# Reading a nanobody's grip on Orf81

A phenylalanine stands on a short strand of this target, a broad aromatic face among mostly smaller or charged neighbors. What should a binder place near it, and what should surround that contact? The target is Orf81 from Enterobacterales, and the sequence here may be one domain of it.

Target sequence: MLSLIPHENSQISRSAITPYFNYEKAVALRRMALKAGASLPRYLLAPEITVLLDYLPDLRQRLLFDTLWNTGARINECLVLTPGDFELDGAGPFVTLKTLKQRHRGPGRPENGEALKRIVPLSDPAYVRRLQEYAATMKITRRKPLWPMKSDDTARNWLKAAVQRAERDGVTFTIPITPHTFRHSFAMHLLQNGLPFKVLQAYMGHQDTKSTEIYTRIFALDVGHQYGVRFSMDTLDARALLLP

Starting nanobody: QVQLVESGGGVVQTGDSLMLSCTVSGHTSGIITMGWFRQTPRKQREFVAAISITGAILIYGNSVKGRFTVSRDNAKNMVYLRMNSLKPEDTAVYFCAVSFEDFRDAREPESYNYWGQGTQVTVSS

The predicted pose of the binder on its target:
Amino acid sequence: MLSLIPHENSQISRSAITPYFNYEKAVALRRMALKAGASLPRYLLAPEITVLLDYLPDLRQRLLFDTLWNTGARINECLVLTPGDFELDGAGPFVTLKTLKQRHRGPGRPENGEALKRIVPLSDPAYVRRLQEYAATMKITRRKPLWPMKSDDTARNWLKAAVQRAERDGVTFTIPITPHTFRHSFAMHLLQNGLPFKVLQAYMGHQDTKSTEIYTRIFALDVGHQYGVRFSMDTLDARALLLP
Amino acid sequence: QVQLVESGGGVVQTGDSLMLSCTVSGHTSGIITMGWFRQTPRKQREFVAAISITGAILIYGNSVKGRFTVSRDNAKNMVYLRMNSLKPEDTAVYFCAVSFEDFRDAREPESYNYWGQGTQVTVSS
């Protein structure tokens, strides 16, 4: 059916997402978001992530945060990933992320809920190559975790060391750098590239609606400016249209 | 076409502070990096400092780290260089520059697309 569906939404639904980066637009939207409220999440743009990753000293550390950047995973979701969680041999590579559902916190012992799964496409072939090379180099089998630790403290310490290394090299980050910085940056990167908000919510997981709502102010401004809807009309033009 | 105009240069004494400003105008869409360089006679341009267009990343040359601060005004397309604890070795013509390329090359003069005319800073003993 060739109905009145907006072209922008149909473009986002296409299966082949071409990676692009409109830095000018990203900067403008970040500036507007900061003016709108101090409570918005702190995030980095793609060139800034690239610099940060260069200060991680080895393949293991770089791939951990490269994965957070490419998937938007929470750190504890990322630390349990195995090669078996990735489907890389197909037309559309993807990763399956698992979130343990929190059911209730009463005065007794907490009970684990069932894991919620979500699929995140991996549309950057360079990242897919780096992941494959890492798993092969480290001889990581299908069922073993990609990283050796189970606690996010190690990952946080790796980031602190990278930031300190950057500072010794004269490079300073003006926002806090934590594992969550990559997840916020992932969300903003996708919105800047035109990802529909409901698809972003699915990639971020069902329990992250407050974080996703924070992005809605930025997304609404981006969509509004893209459409450029004008309400004013020149009176002579209007009359010309009405006088056939 | 991007135009850059530096201001704030002058003659000061050792230990003084000075603030340079750079106004960036024209077609500024797509700028990724704003940088400061300096040059003395018979030497190559020396990297001083750079700031990403968002302000999230600051980079300093080794000779100025801890003494100089780069910043920008989010509202005005301006970049600043505050120079504290000035030394005679800081005497140079200071240039503002912008780049449309990868921020990783911010230390390299060849990565910058547009340059200001420069402003003289002279630090006397």
């Amino acid at each position: 059916m060739l109905s009145l569906i907006p072209h922008e939404n149909s473009q986002i639904s296409r299966s082949a997402i071409t990676p692009y980066f409109n830095y000018e637009k990203a900067v403008a939207l970040r500036r507007m978001a900061l003016k709108a409220g101090a409570s918005l999440p702190r995030y980095l743009l793609a060139p800034e992530i690239t610099v940060l990753l260069d200060y991680l000293p080895d393949l293991r550390q770089r791939l951990l945060f490269d994965t957070l950047w490419n998937t938007g995973a929470r750190i504890n979701e990322c630390l349990v990933l195995t090669p078996g969680d990735f489907e890389l041999d197909g037309a559309g590579p993807f990763v399956t992320l698992k979130t343990l559902k929190q059911r209730h916190r009463g005065p007794g012992r907490p009970e684990n809920g069932e894991a919620l799964k979500r699929i995140v496409p991996l549309s950057d072939p360079a990242y897919v190559r780096r992941l494959q090379e890492y798993a092969a180099t480290m001889k990581i089998t299908r069922r073993k975790p990609l990283w050796p630790m189970k606690s996010d403290d190690t990952a946080r310490n790796w980031l602190k060391a990278a930031v300190q290394r950057a500072e010794r090299d004269g490079v300073t980050f003006t926002i806090p750098i934590t594992p969550h910085t990559f997840r916020h940056s992932f969300a903003m990167h996708l919105l800047q590239n035109g990802l529909p908000f409901k698809v972003l919510q699915a990639y971020m997981g069902h329990q992250d609606t407050k974080s996703t709502e924070i992005y809605t102010r930025i997304f609404a401004l981006d969509v509004g400016h893209q459409y450029g809807v004008r309400f004013s009309m020149d009176t002579l033009d209007a009359r010309a249209l009405l006088l056939p | 076409q991007v135009q850059l105009v530096e201001s704030g240069g002058g003659v000061v004494q050792t230990g003084d502070s000075l603030m340079l400003s750079c106004t960036v105008s024209g077609h500024t869409s797509g700028i990724i990096t704003m940088g400061w360089f300096r040059q003395t006679p018979r030497k190559q341009r020396e990297f001083v400092a750079a700031i990403s267009i968002t302000g999230a990343i600051l980079i300093y040359g080794n000779s100025v780290k801890g003494r100089f601060t780069v910043s920008r005004d989010n509202a005005k397309n301006m970049v600043y260089l505050r120079m504290n604890s000035l030394k005679p070795e800081d005497t140079a013509v200071y240039f503002c520059a912008v780049s449309f390329e990868d921020f990783r090359d911010a230390r390299e003069p060849e990565s910058y697309n547009y340059w200001g005319q420069g402003t003289q800073v002279t630090v006397s003993s």

The phenylalanine is F173, next to V171 and T172. Nearby helices supply Y23, V27, P47 and V51, along with the acidic E24, E48 and D54. D169 adds another negative charge at the strand's edge.

The binder is a nanobody, whose three variable loops, CDR1, CDR2 and CDR3, usually do most of the touching. Numbering runs straight along each chain, not by an antibody scheme. Structures and outcomes alike are computed, not measured. Each trial is compared with the best design so far, the reference. At the outset, the model cannot place the nanobody on Orf81 with confidence, so the reference's contacts cannot yet be read.

## Trial 1: I57S and F103T

Q: I57 in CDR2 and F103 in CDR3 are both greasy side chains, with no dependable contacts to report. What happens if they become the small, polar S57 and T103?

A: The predicted effect is negative, and the reference stays. The new placement is no more trustworthy than the old. Perhaps the pair gives up too much nonpolar surface, but the trial cannot say which swap matters.

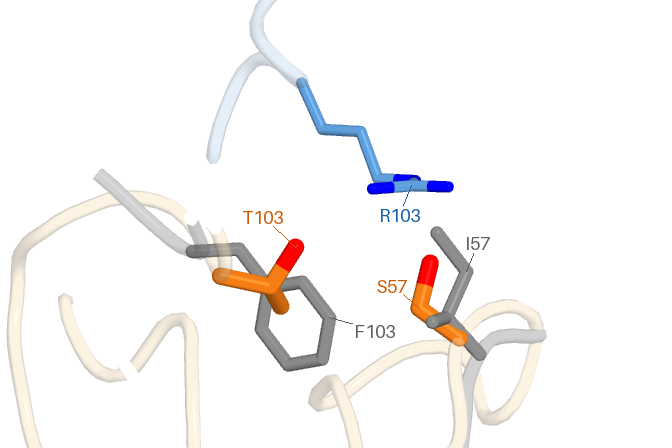
Close-up of I57S and F103T, old side chains gray, new ones orange and the target's R103 blue, with the old binder laid onto the new pose. Only one of the repeated predictions is pictured each time, with dashes for its possible hydrogen bonds; only those that persist from model to model count as bonds in the text.

## Trial 2: G30S and I32F

Q: Now CDR1. G30 has no side chain, and I32 is a branched, nonpolar one; neither has a reliable partner in the model. Does a small hydroxyl at 30 plus an aromatic ring at 32 help?

A: This version ranks lower, so G30 and I32 remain. S30 and F32 gain no contacts that can be trusted. The ring is bulkier than isoleucine, which may be a poor trade, though the serine could equally be at fault.

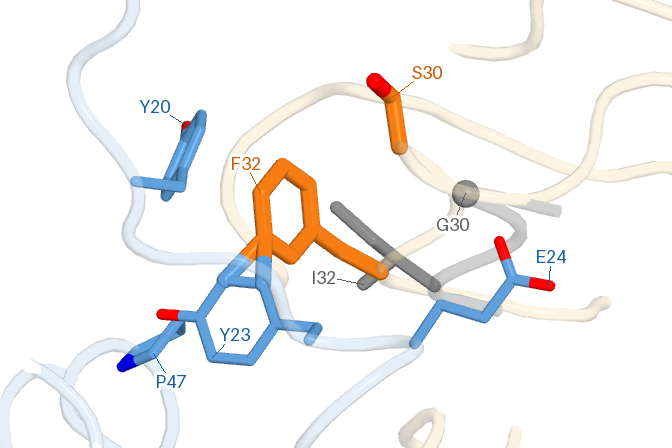
Close-up of G30S and I32F, with the target's Y20, Y23, E24 and P47.

## Trial 3: S52T and L58E

Q: In CDR2, S52 is small and polar, while L58 is nonpolar. Their contacts are still unresolved. What should we expect from T52, which adds a methyl group, and E58, which brings a negative charge?

A: Computed binding goes down, and both swaps are dropped. No clear interface appears. A likely suspect is the new charge, since this site already holds several acidic residues, but S52T came along and shares the doubt.

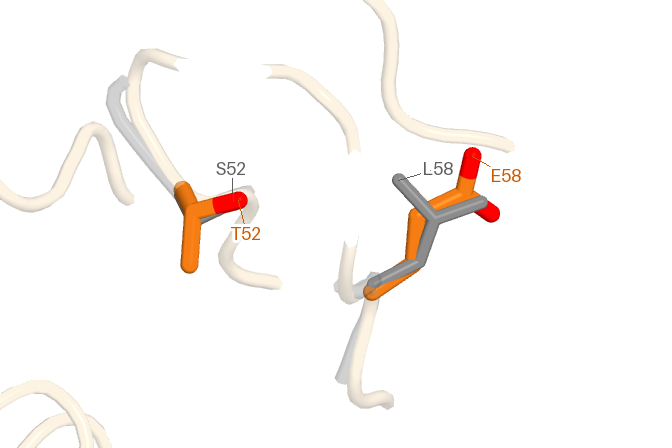
Close-up of S52T and L58E, with the old binder laid onto the new pose and no target residue close enough to be drawn.

## Trial 4: I32M, F103I and R107E

Q: Three swaps at once: I32M in CDR1, then F103I and R107E in CDR3. The first two stay nonpolar; the third turns a positive charge negative. The old residues have no settled contacts. Which way does the total fall?

A: It is predicted to weaken binding, so none of the three is kept. Their contacts remain unresolved. Reversing the charge at 107 could hurt beside an acidic site, yet the trial does not separate it from the other two.

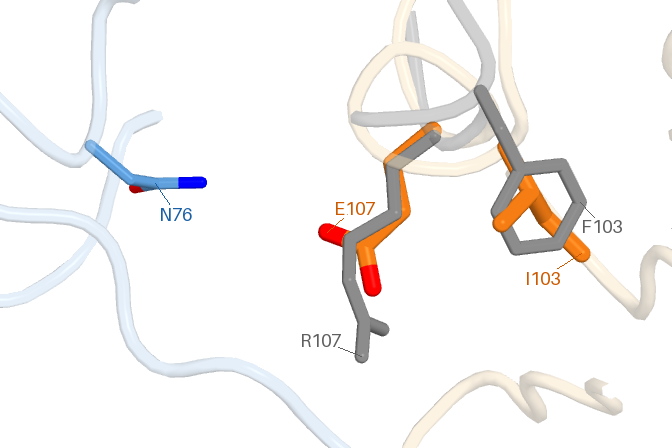
Close-up of I32M, F103I and R107E, centered on F103I and R107E, with the target's N76 and the old binder laid onto the new pose.

## Trial 5: I32Y and L58I

Q: I32 meets a tyrosine this time, an aromatic ring with a hydroxyl. L58 becomes isoleucine, equally greasy but branched differently. Neither old residue has a contact we can rely on. Is the change in shape tolerated?

A: The pair ranks lower than the reference, which stands. Y32 and I58 bring no dependable placement either. Since L58I keeps the nonpolar character, polarity at 58 cannot be the explanation here; shape or the tyrosine might be.

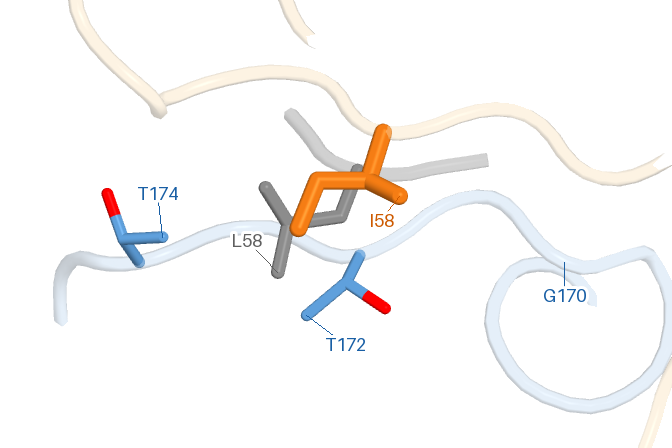
Close-up of L58I, with the target's G170, T172 and T174.

## Trial 6: R104L

Q: One swap alone, in CDR3. R104 is long and positively charged, though the model does not yet show what it reaches. What if it becomes leucine, which is nonpolar and uncharged?

A: The predicted effect is negative; R104 stays. L104 finds no trustworthy partner. Losing a positive charge near an acidic site is a plausible cause, although no contact yet proves it.

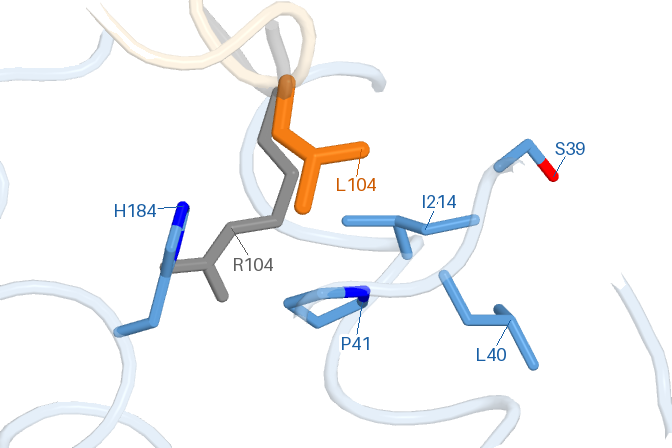
Close-up of R104L, with the target's S39, L40, P41, H184 and I214 and the old binder laid onto the new pose.

## Trial 7: R104G

Q: The same arginine, its partners still unknown, is now cut back to glycine. That removes both the charge and the side chain. Is an empty position better than the reference's arginine?

A: No: computed binding goes down again, and the arginine is retained. G104 has no settled contacts. Both replacements at 104 lack the positive charge, so the same inference covers the two results.

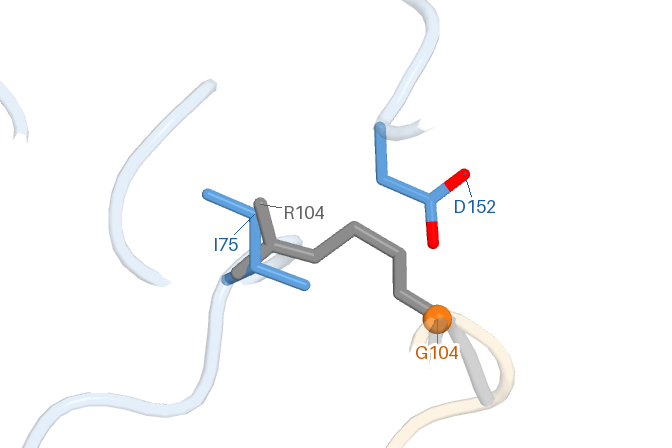
Close-up of R104G, with the target's I75 and D152 and the old binder laid onto the new pose.

## Trial 8: T54H

Q: T54 in CDR2 is compact, with a hydroxyl and a methyl group. Its contacts are unclear so far. Would the larger, aromatic ring of histidine do more?

A: H54 is predicted to weaken binding, and the swap is not carried forward. Its own placement is uncertain. Histidine's extra bulk may be unwelcome at this position, but the model offers no contact to confirm that.

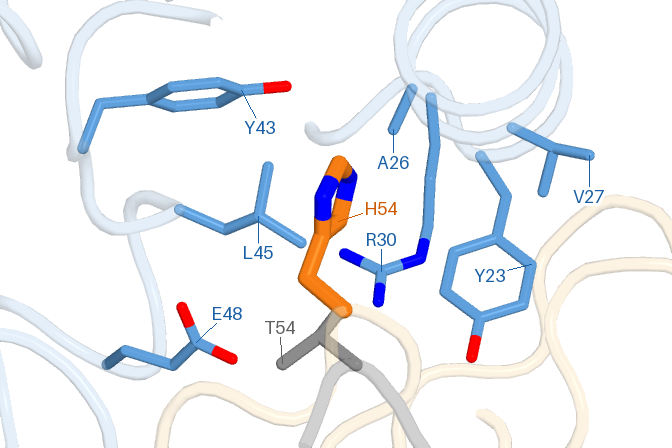
Close-up of T54H, with the target's Y23, A26, V27, R30, Y43, L45 and E48.

## Trial 9: I32L and I53P

Q: Here I32 in CDR1 becomes leucine, a nonpolar residue of the same size. I53 in CDR2 becomes proline, which restricts the backbone. The old pair has no reliable contacts. Does the combination gain?

A: It ranks lower, leaving the reference unchanged. Neither new residue settles against the target. Proline's rigidity is the larger chemical change and may be to blame, though I32L cannot be cleared.

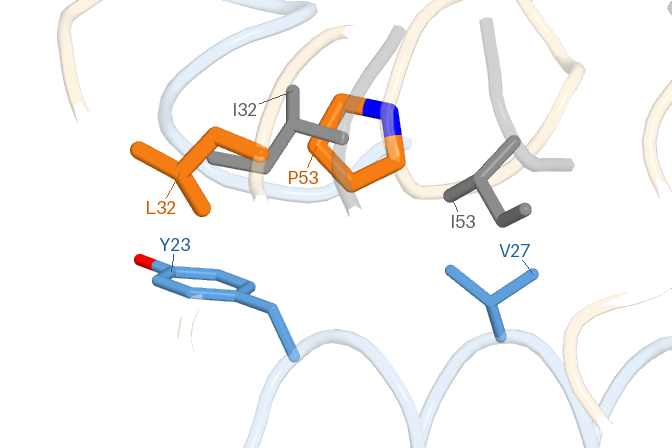
Close-up of I32L and I53P, with the target's Y23 and V27.

## Trial 10: S29Y and I59P

Q: S29 in CDR1 is small and polar; I59 in CDR2 is greasy. What they touch is not yet known. What follows from a big aromatic at 29 and another proline, this time at 59?

A: The predicted effect is negative, so S29 and I59 stay. The model still gives no firm interface. Added bulk at 29 or stiffness at 59 could each explain the drop, and the trial leaves that open.

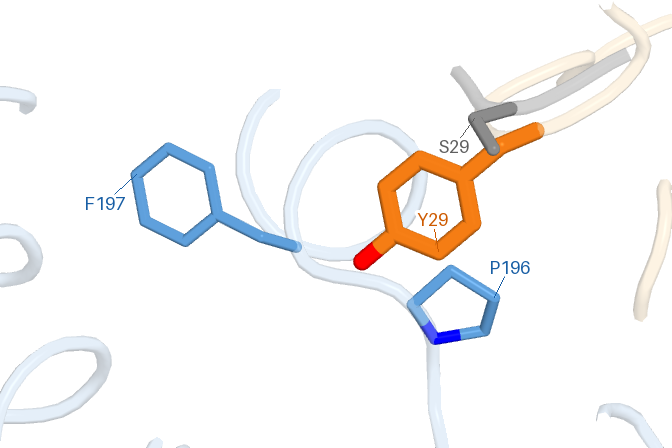
Close-up of S29Y, with the target's P196 and F197 and the old binder laid onto the new pose.

## Trial 11: I31G, I57V and E101R

Q: One swap falls in each loop. I31 in CDR1 loses its side chain, I57 in CDR2 is trimmed to valine, and E101 in CDR3 changes from negative to positive. The reference still shows no reliable contacts for them. What do they do together?

A: Together they rank higher and form the new reference, now with a confident modelled interface. V57 rests against the target's E48 and F173, while G31 and R101 have no lasting contact. Valine keeps position 57 nonpolar, which may suit F173, but the gain belongs to all three swaps jointly.

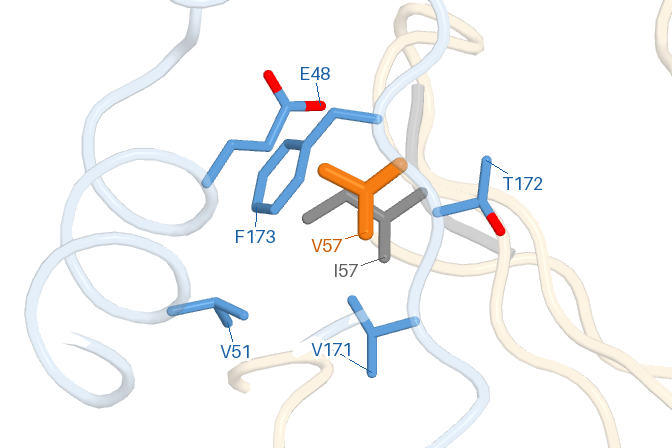
Close-up of I57V, with the target's E48, V51, V171, T172 and F173.

## Trial 12: L58H

Q: Contacts can now be read. L58 in CDR2 pairs backbone to backbone with the target's T172, and its side chain lies against T174. What does histidine, a more polar ring, do there?

A: Computed binding falls a long way, and L58 is kept. With H58 the model loses its confident placement, so neither old contact can be counted on. The likely reason is that a polar ring replaces leucine's nonpolar surface.

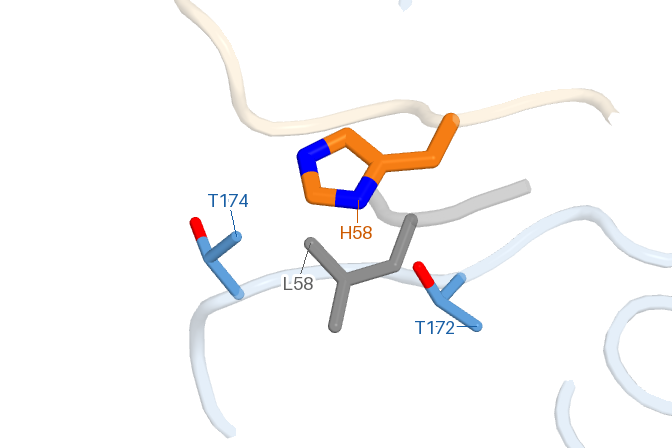
Close-up of L58H, with the target's T172 and T174.

## Trial 13: M34T and N113D

Q: M34 in CDR1 and N113 in CDR3 have no steady contact with Orf81. M34T shortens a side chain and makes it more polar; N113D adds a negative charge. Can swaps away from the contacts matter?

A: The pair is predicted to strengthen binding, and both swaps join the reference. Yet T34 and D113 still touch nothing consistently. The contacts do not explain the gain, and neither swap can claim it alone.

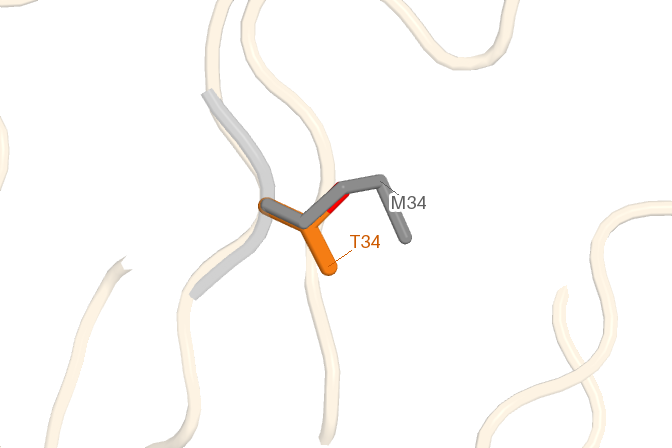
Close-up of M34T, with the old binder laid onto the new pose and no target residue close enough to be drawn.

## Trial 14: F103Y

Q: F103 in CDR3 lies against the target's V51. Tyrosine keeps the ring and adds a hydroxyl. Is that small addition helpful, harmless or costly?

A: Costly, by a large margin: the design drops far below the reference, and F103 remains. The confident placement disappears with Y103. A polar group introduced near nonpolar V51 is a reasonable suspect.

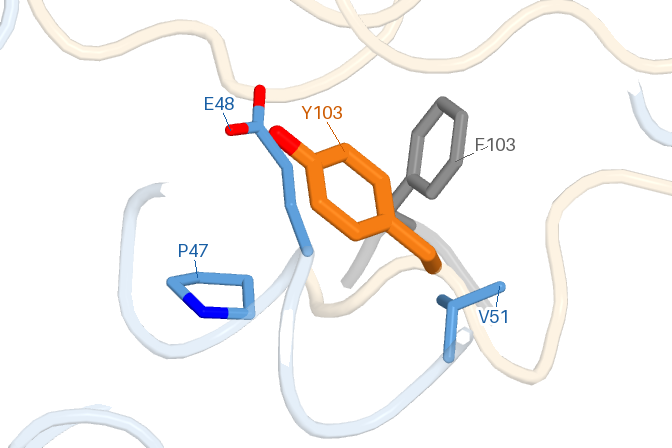
Close-up of F103Y, with the target's P47, E48 and V51.

## Trial 15: T33S

Q: T33 in CDR1 makes no steady contact with the target. Serine keeps its hydroxyl but drops a methyl group. Does so modest a swap register?

A: It does: the predicted effect is positive, and S33 enters the reference. Like T33, it has no lasting target contact. Nothing at the interface accounts for the improvement.

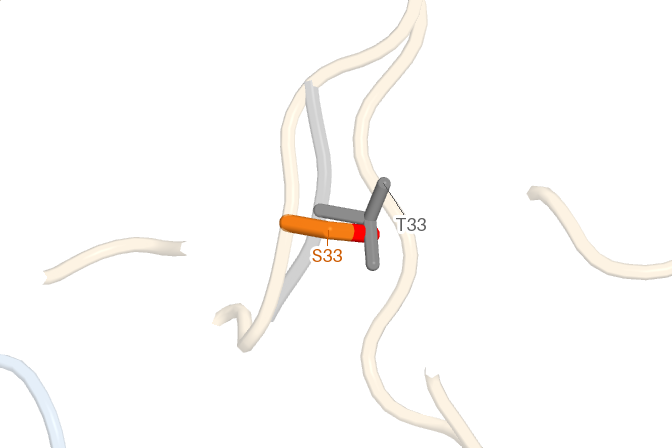
Close-up of T33S, with no target residue close enough to be drawn.

## Trial 16: F103L

Q: Back to F103, which now touches the target's P47 and V51. Leucine gives up the aromatic ring but remains nonpolar. Is the ring itself needed?

A: Apparently not, as the leucine version ranks higher and becomes the reference. L103 keeps P47 and V51 and also touches E48. A smaller nonpolar side chain probably suits this spot better, in keeping with the tyrosine result.

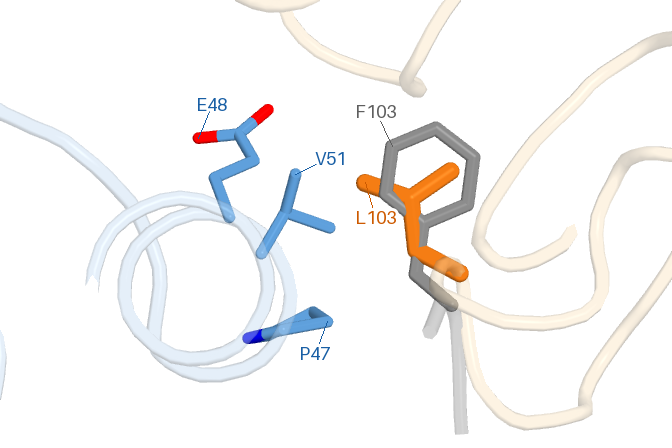
Close-up of F103L, with the target's P47, E48 and V51.

## The finished design

The best design is the one from trial 16. It carries I31G, T33S, M34T, I57V, E101R, F103L and N113D, and ranks far above the start by prediction.

Final nanobody: QVQLVESGGGVVQTGDSLMLSCTVSGHTSGGISTGWFRQTPRKQREFVAAISITGAVLIYGNSVKGRFTVSRDNAKNMVYLRMNSLKPEDTAVYFCAVSFRDLRDAREPESYDYWGQGTQVTVSS

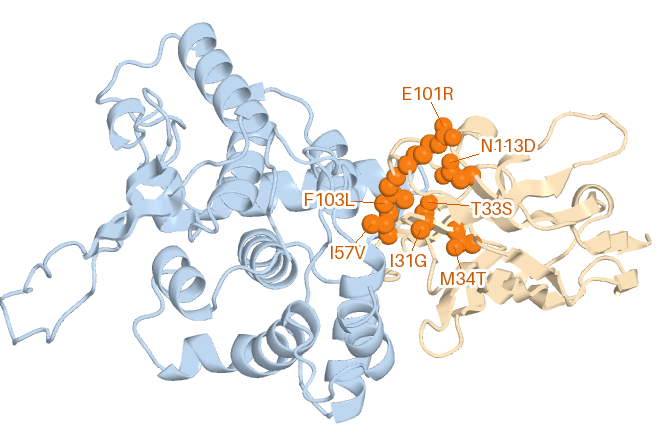
The whole final complex, target pale blue and binder pale orange, with the side chains that differ from the start as orange spheres.

## What Orf81 wants from a binder

Which positions carry the modelled interface? CDR2 lies along the target's strand. The backbones of A56, L58 and Y60 pair with those of T174, T172 and G170. Around them, V57 meets F173 and E48, L58 meets T174, and I59 meets V171. The predictions favor nonpolar side chains here. Histidine at 58 is the clearest warning, because it was tried alone; serine at 57 and proline at 59 also lost, but in company.

A second nonpolar patch involves the target's Y23, V27, P47 and V51. I32, I53 and L103 cover parts of it. At 103, leucine is favored over phenylalanine, and tyrosine is best avoided. All four replacements for I32 came with other swaps, so keeping isoleucine is sensible but unproven.

What answers the acidic residues? R104 forms a modelled salt bridge with D54, and R107 one with D169. Keep 104 positive: leucine and glycine each failed alone. The case against a negative charge at 107 is weaker, since it rests on a triple swap. Small polar residues also serve: S29 bonds with E24, while S52 and T54 bond with E48. Histidine at 54 is predicted to hurt.

Finally, leave room for surprises. Swaps at 33, and jointly at 34 and 113, raised the ranking without steady target contacts. The predictions favor testing such positions too, without inventing a contact to explain them.